Editing a minibinder against a Campylobacter tetratricopeptide repeat protein

The target was a tetratricopeptide repeat protein from Campylobacter.

Target sequence: MVKFTLVGYLLGCANLGSLYEQGLGVKKDAQKAGEIWRKACEAKDGMSCFNLGTLYYNAMLGEKDVANAKNYLQKACAYGWNDGCEAAEAIEKAVKR

Starting binder: QQQQQLQQLMAMAEMMAQEMMNRMRRNDDDDDDDDDSKIYKFLERGKFKEIKMFLKKLKKLLQ

Computed backbone of the complex, before any changes:
Amino acid sequence: MVKFTLVGYLLGCANLGSLYEQGLGVKKDAQKAGEIWRKACEAKDGMSCFNLGTLYYNAMLGEKDVANAKNYLQKACAYGWNDGCEAAEAIEKAVKR
Amino acid sequence: QQQQQLQQLMAMAEMMAQEMMNRMRRNDDDDDDDDDSKIYKFLERGKFKEIKMFLKKLKKLLQ
């Protein structure tokens, strides 16, 4: 039964992934959230790119992956999600130190 | 029904937004930020913006 999937299409992939990430009305499943956001990020959804970057930085898909986190946050920036610009820049400055 | 599902989603998203706001207030009280703390603040702020937009969309669908 995918009734929340239908509602998710109305609200967008970023929000649908957040339902799985938090287990809101569906089983909590960070891997599923990551799959949803990766596909949406490939389709240039900046919010989804941002959310995927947070999963990598917060180690929600395994070990913390700062390189992937920065990469997806930069894509979020490029696709118009400004918070991705600021987060990626902060990571870059931290790595240079 | 779709409206009941949307009302449940809105209630859950409101809980998430409140928890995020509470965390951001605690983080603002920190005098000294290391690099990780600064990065987590930017990530949390951006996620909070996404949740606020999510709530706005849900409210429109329920009206």
């Amino acid at each position: 039964m995918v009734k929340f999937t239908l509602v998710g299409y109305l609200l967008g992939c970023a929000n649908l992934g957040s339902l799985y990430e938090q287990g809101l009305g569906v089983k909590k499943d960070a891997q599923k959230a990551g799959e949803i956001w990766r596909k949406a990020c490939e389709a240039k959804d900046g919010m989804s790119c941002f959310n995927l970057g947070t999963l990598y930085y917060n180690a929600m898909l395994g070990e913390k992956d700062v390189a992937n986190a920065k990469n997806y946050l930069q894509k979020a920036c490029a696709y118009g999600w400004n918070d991705g610009c600021e987060a990626a820049e902060a990571i870059e400055k931290a790595v240079k130190r | 029904q779709q409206q009941q599902q949307l009302q449940q989603l809105m209630a859950m998203a409101e809980m998430m937004a409140q928890e995020m706001m509470n965390r951001m207030r605690r983080n603002d009280d920190d005098d000294d930020d290391d690099d990780d703390s600064k990065i987590y603040k930017f990530l949390e702020r951006g996620k909070f913006k996404e949740i606020k937009m999510f709530l706005k969309k849900l409210k429109k669908l329920l009206q």

No experiment stands behind the structures or binding outcomes described here; all are computed predictions.

1. The first candidate made Ile39Val, Phe42Pro and Leu61Met in the template (the best design so far, initially the starting binder). Ile39 had packed against target Tyr57, Ala90 and Ile91, and Phe42 against target Glu86, Ala87 and Ala90; Leu61 had no steady partner. With these edits in place, predicted binding was far weaker. The binder could not be placed reliably, possibly because proline disrupted its second helix.

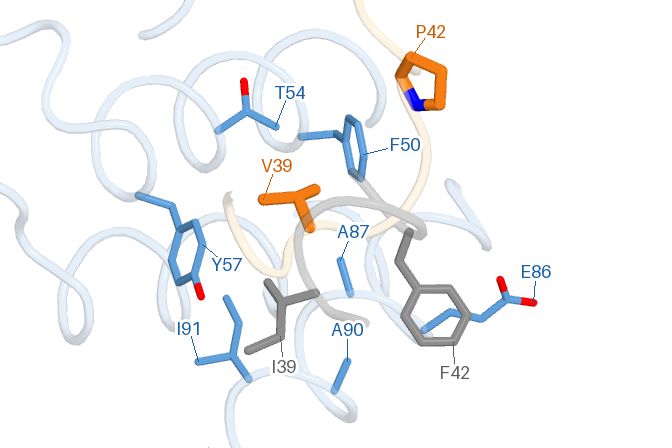
Ile39Val and Phe42Pro near target Tyr57, Glu86 and Ala90, with old side chains gray, new ones orange and target residues blue. Only one of the repeated predictions is pictured each time, with dashes for its possible hydrogen bonds; only those that persist from model to model count as bonds in the text.

2. This candidate combined Leu6Ile, Ile39Val and Phe54Trp. Leu6 had touched target Val7, and Phe54 target Leu11, Asn15 and Leu19. When these edits entered the template, predicted binding was essentially unchanged, and they were dropped. Ile6 only grazed its partner, Val39 kept isoleucine's contacts, and Trp54 added target Ser18. Small gains and losses may have cancelled.

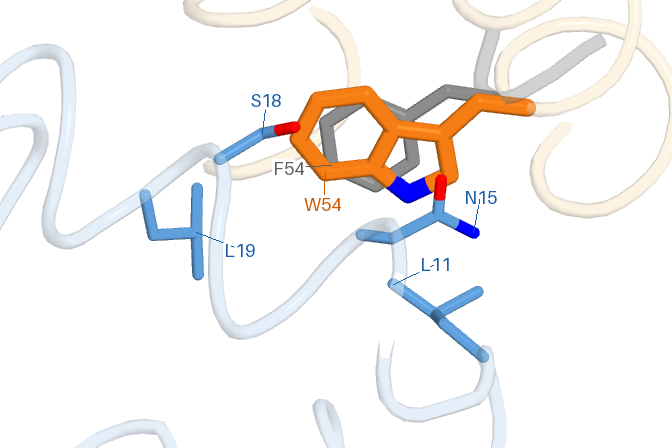
Phe54Trp beside target Leu11, Asn15, Ser18 and Leu19.

3. Gly46Phe came with Glu50Ser. Gly46 had brushed target Phe50, Trp81 and Asp83, while Glu50 had hydrogen-bonded to target Asn15 and Ser18 and rested on Met47. The thing to know about this pair is that it greatly weakened the predicted interaction. No dependable pose emerged. Phenylalanine may not have fitted where glycine sat, although neither edit was tested alone.

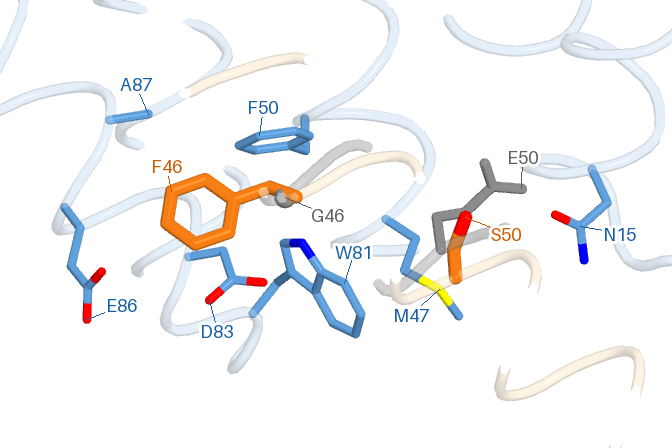
Glu50Ser and Gly46Phe near target Asn15, Met47, Phe50 and Trp81.

4. Glu50Lys alone reversed the charge facing target Asn15, Ser18 and Met47. With it in place, modelled binding was weaker than the template's. The pose was uncertain, perhaps because lysine cannot accept hydrogen bonds as glutamate does.

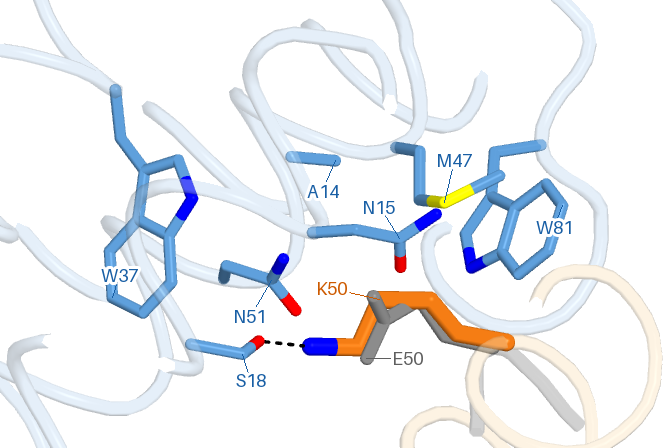
Glu50Lys among target Asn15, Ser18, Met47 and Asn51.

5. Next came Tyr40Phe, Arg45Asn and Lys49Phe. Tyr40 had touched target Tyr57, Arg45 had formed a salt bridge with target Glu86, and Lys49 had lain on target Trp81 while bridging to Asp83. When these edits were introduced, predicted binding weakened. No contacts could be trusted, but removing positive charges from beside an acidic patch was a plausible cause.

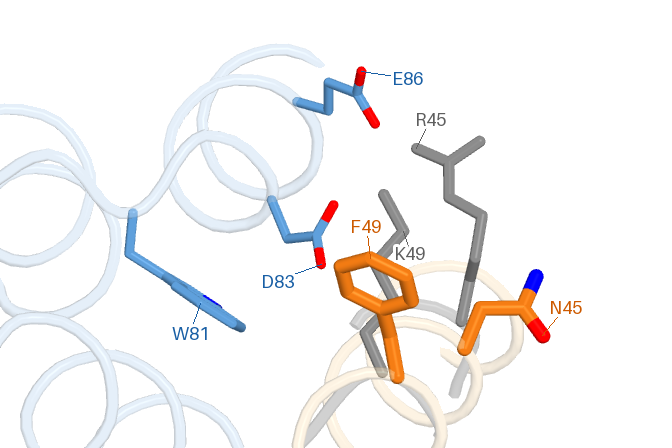
Lys49Phe and Arg45Asn opposite target Trp81, Asp83 and Glu86.

6. Ile39Val returned, paired with Lys47Glu. Lys47 had made a hydrogen bond to target Ser18 and a salt bridge to target Glu21. The thing to know here is that the computed interaction became much weaker. The binder found no convincing placement. Since valine had been tolerated in candidate 2, suspicion fell on repulsion between the new glutamate and target Glu21.

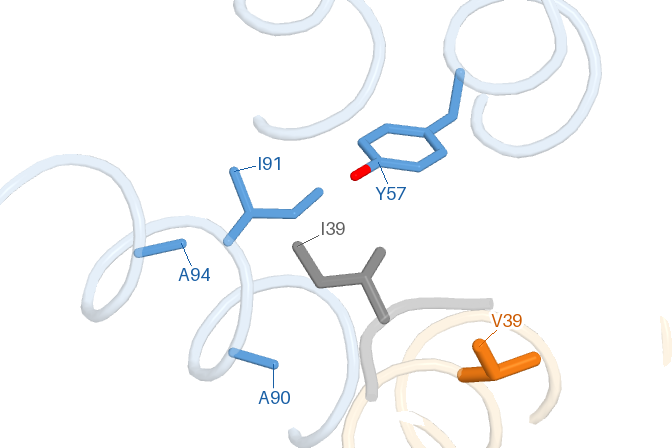
Ile39Val laid onto the earlier design's pose, near target Tyr57, Ala90 and Ile91.

7. Met16Arg was combined with Glu50Gln. Met16 had packed against target Gln22 and Leu24, and Glu50 still faced target Asn15, Ser18 and Met47. With both in place, predicted binding was stronger, and this candidate became the template. Arg16 hydrogen-bonded to the backbone of target Gln22. Gln50 bonded to target Asn51 and the Met47 backbone, and lay against Met47 and Trp81. Binder Lys47 lost its bond to target Ser18 but gained packing against target Phe50 and Thr54. Unlike glutamate, glutamine can donate a hydrogen bond to a backbone carbonyl, which may have helped, though neither edit was isolated.

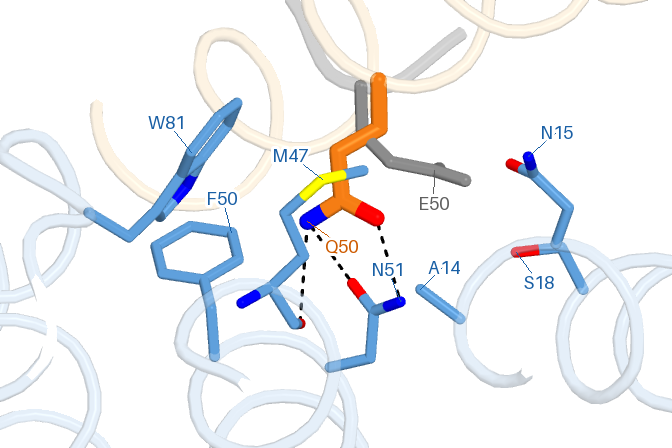
Glu50Gln among target Asn15, Met47, Asn51 and Trp81.

8. This candidate carried Leu43Glu and Lys47Glu. Leu43 had nestled among target Phe50, Thr54, Tyr57 and Leu73, while Lys47 had engaged target Glu21, Phe50, Asn51 and Thr54. When the pair was introduced, predicted binding fell sharply. No reliable complex was obtained. Likely costs were burying a charge in a largely nonpolar pocket and setting another against target Glu21.

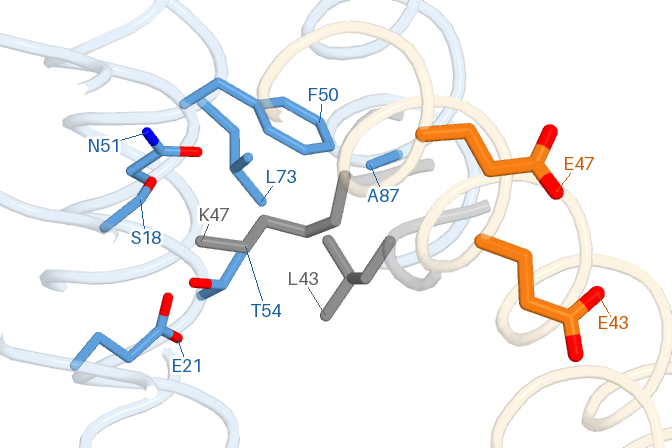
Lys47Glu and Leu43Glu laid onto the earlier design's pose, near target Glu21, Phe50, Thr54 and Leu73.

9. Arg16Gly and Ile39Met changed the residues contacting, respectively, the target's Gln22 backbone and its Tyr57, Ala90 and Ile91. The thing to know about these edits is that they weakened the modelled interaction. Gly16 hardly reached the target, and Met39 kept target Tyr57 but exchanged Ala90 and Ile91 for Ala87. Binder Leu9 also moved from target Leu19 and Leu24 to Leu11. Either the lost hydrogen bond or the rearranged packing could have been responsible.

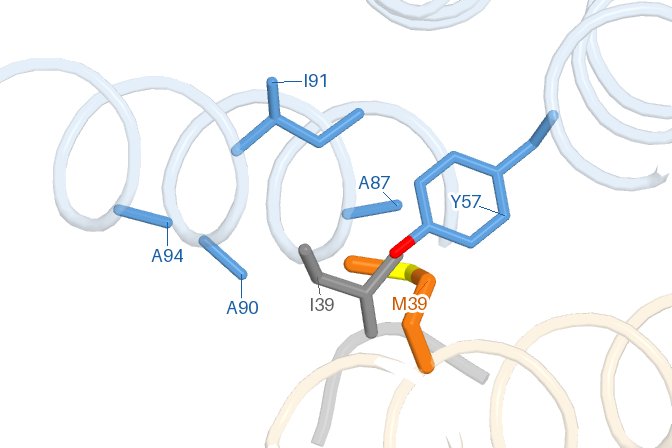
Ile39Met near target Tyr57, Ala87, Ala90 and Ile91.

10. Phe42His replaced the ring resting on target Glu86, Ala87 and Ala90. With it in place, predicted binding was about the same, so the template stayed. His42 kept the first two partners, suggesting that its contact with target Ala90 was dispensable.

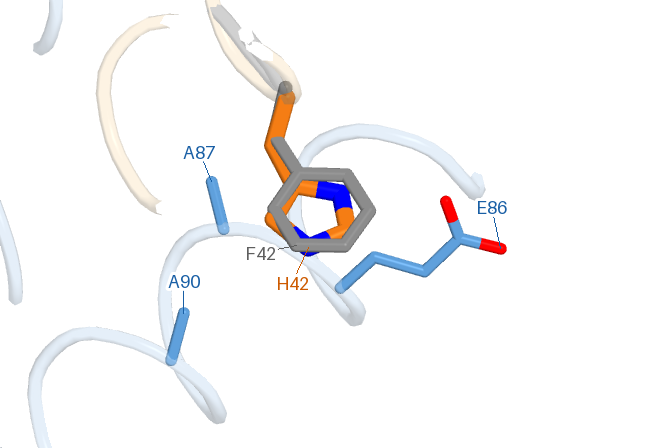
Phe42His beside target Glu86, Ala87 and Ala90.

11. Asp35Gly, Lys47Arg and Phe54Arg came together. Asp35 had touched target Ala94, Lys47 had bridged to target Glu21, and Phe54 had covered target Leu11, Asn15 and Leu19. When they were introduced, computed binding weakened. Gly35 made little contact, while Arg47 preserved the salt bridge. Arg54 hydrogen-bonded to target Asn15 and Ser18 but left both leucines, and binder Leu9 lost target Leu19 and Leu24. The new polar bonds may not have repaid the lost hydrophobic packing.

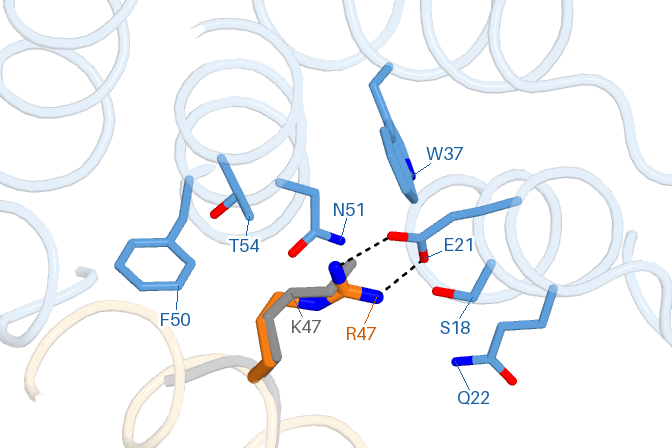
Lys47Arg near target Glu21, Phe50, Asn51 and Thr54.

12. Arg16Lys accompanied Arg45Thr. Arg16 had bonded to the target Gln22 backbone, and Arg45 had by now paired with both target Asp83 and Glu86. The thing to know is that these edits left the predicted interaction about where it was, and neither was kept. Lys16 leaned on target Gln22, and Thr45 only skimmed target Asp83. The salt bridges from position 45 therefore seemed inessential.

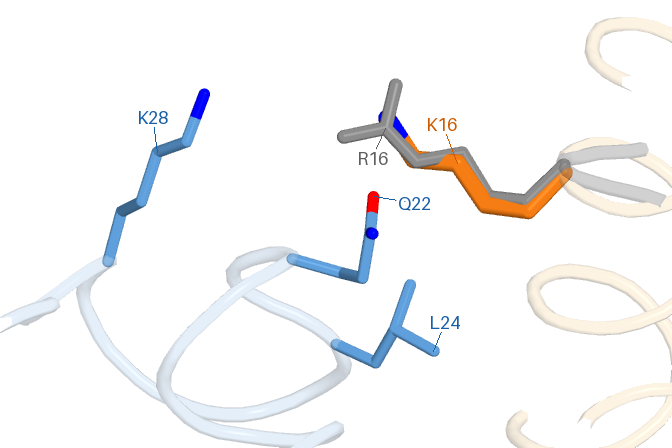
Arg16Lys near target Gln22, Leu24 and Lys28.

13. Phe54Met alone changed the side chain lying on target Leu11, Asn15 and Leu19. With it in place, predicted binding was stronger, and the edit was carried forward. Met54 kept the same partners, while binder Arg16 gained packing and a hydrogen bond with target Gln22. The contacts at position 54 did not explain the gain; perhaps a flexible nonpolar chain fitted more comfortably than a ring.

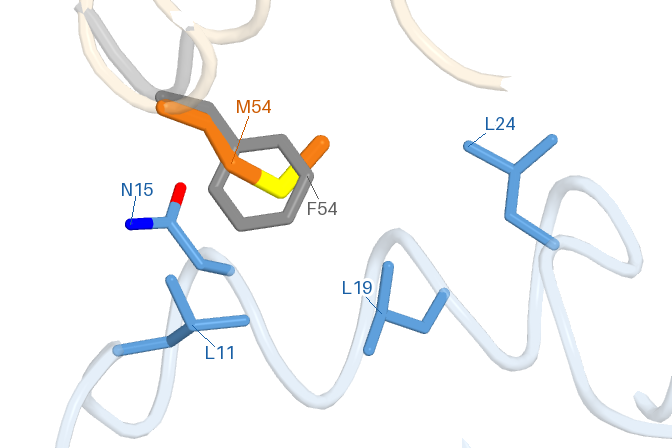
Phe54Met beside target Leu11, Asn15 and Leu19.

14. Lys47Glu was paired with Gln50Glu. Lys47 had held its salt bridge to target Glu21, and Gln50 its bonds to target Asn51 and the Met47 backbone. When both entered the template, predicted binding was greatly weakened. The pose could not be settled. The starting binder had been placed with Glu50 present, whereas every candidate containing Lys47Glu had fared very badly, again pointing to charge repulsion at position 47.

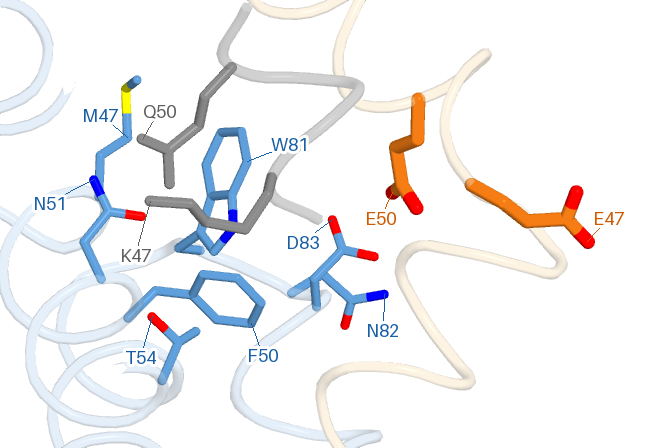
Gln50Glu and Lys47Glu laid onto the earlier design's pose, near target Met47, Phe50, Asn51 and Trp81.

15. This candidate joined Phe42Ile, Leu43Phe and Ile51Tyr. Phe42 had rested on target Glu86, Ala87 and Ala90, Leu43 had occupied the pocket beside target Leu73, and Ile51 had scarcely reached target Gln22. The thing to know about this set is that it strengthened the predicted interaction, giving a new template. Ile42 met target Asp83, Glu86 and Ala87, Phe43 added target Ala87 to leucine's partners, and Tyr51 settled against target Ser18 and Leu24. Binder Lys47 lost its packing with target Phe50 and its bond to Asn51. Fuller packing by the two larger side chains may have outweighed this, but no single edit could be credited.

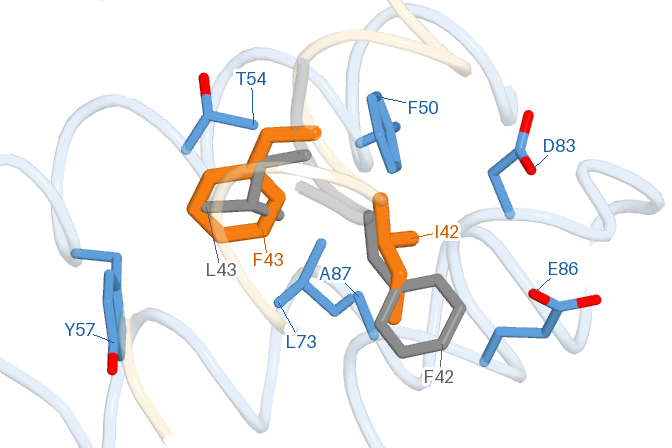
Leu43Phe and Phe42Ile among target Phe50, Tyr57, Leu73, Glu86 and Ala87.

16. Gln1Asn and Gln2Leu altered the binder's amino terminus. Gln1 had no consistent partner, and Gln2 had only brushed target Lys3. With these edits in place, predicted binding was stronger, and both were kept. Asn1 remained free, Leu2 packed against target Leu6 and Leu10, and binder Asp35 regained contact with target Arg97. Covering that hydrophobic patch was the likeliest reason, though the edits were not separated.

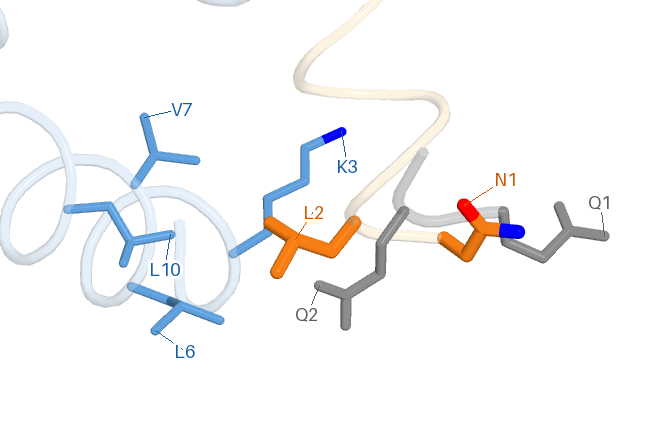
Gln2Leu and Gln1Asn near target Lys3, Leu6, Val7 and Leu10.

Candidate 16 was the best overall, with a confidently modelled interface and far better predicted binding than the start. It carried Gln1Asn, Gln2Leu, Met16Arg, Phe42Ile, Leu43Phe, Glu50Gln, Ile51Tyr and Phe54Met.

Final binder: NLQQQLQQLMAMAEMRAQEMMNRMRRNDDDDDDDDDSKIYKIFERGKFKQYKMMLKKLKKLLQ

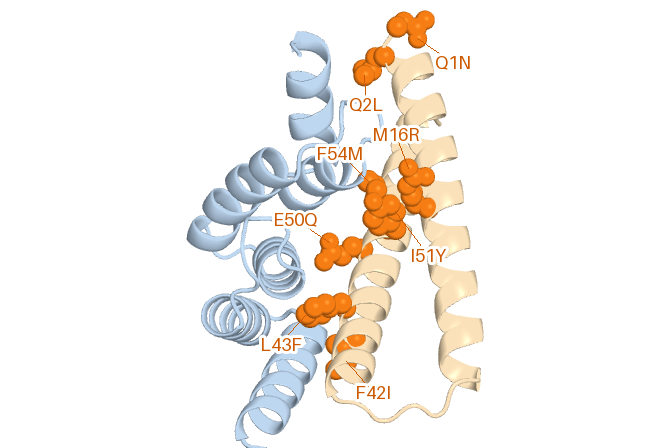
The whole final complex, with the target pale blue, the binder pale orange and side chains that differ from the start as orange spheres.

The predictions favored an interface carried mainly by the binder's second helix. Its core was nonpolar: Ile39, Ile42 and Phe43 covered the target surface around Tyr57, Leu73 and Ala87, although position 42 also tolerated histidine. Beside the core, they favored a positive residue at binder position 47 facing target Glu21, an amide at position 50 for target Asn51 and the Met47 backbone, and probably Lys49 facing target Asp83. Binder Tyr51 and Met54, with Leu2, Leu9 and Arg16 from the first helix, covered the target's leucine-rich stretch from Leu6 to Leu24.

The predictions disfavored lysine at binder position 50. On the less certain evidence of combined edits, they also argued against glutamate at 43 or 47, proline at 42, a bulky residue at 46, and trading the hydrophobic packing at 54 for a charged side chain.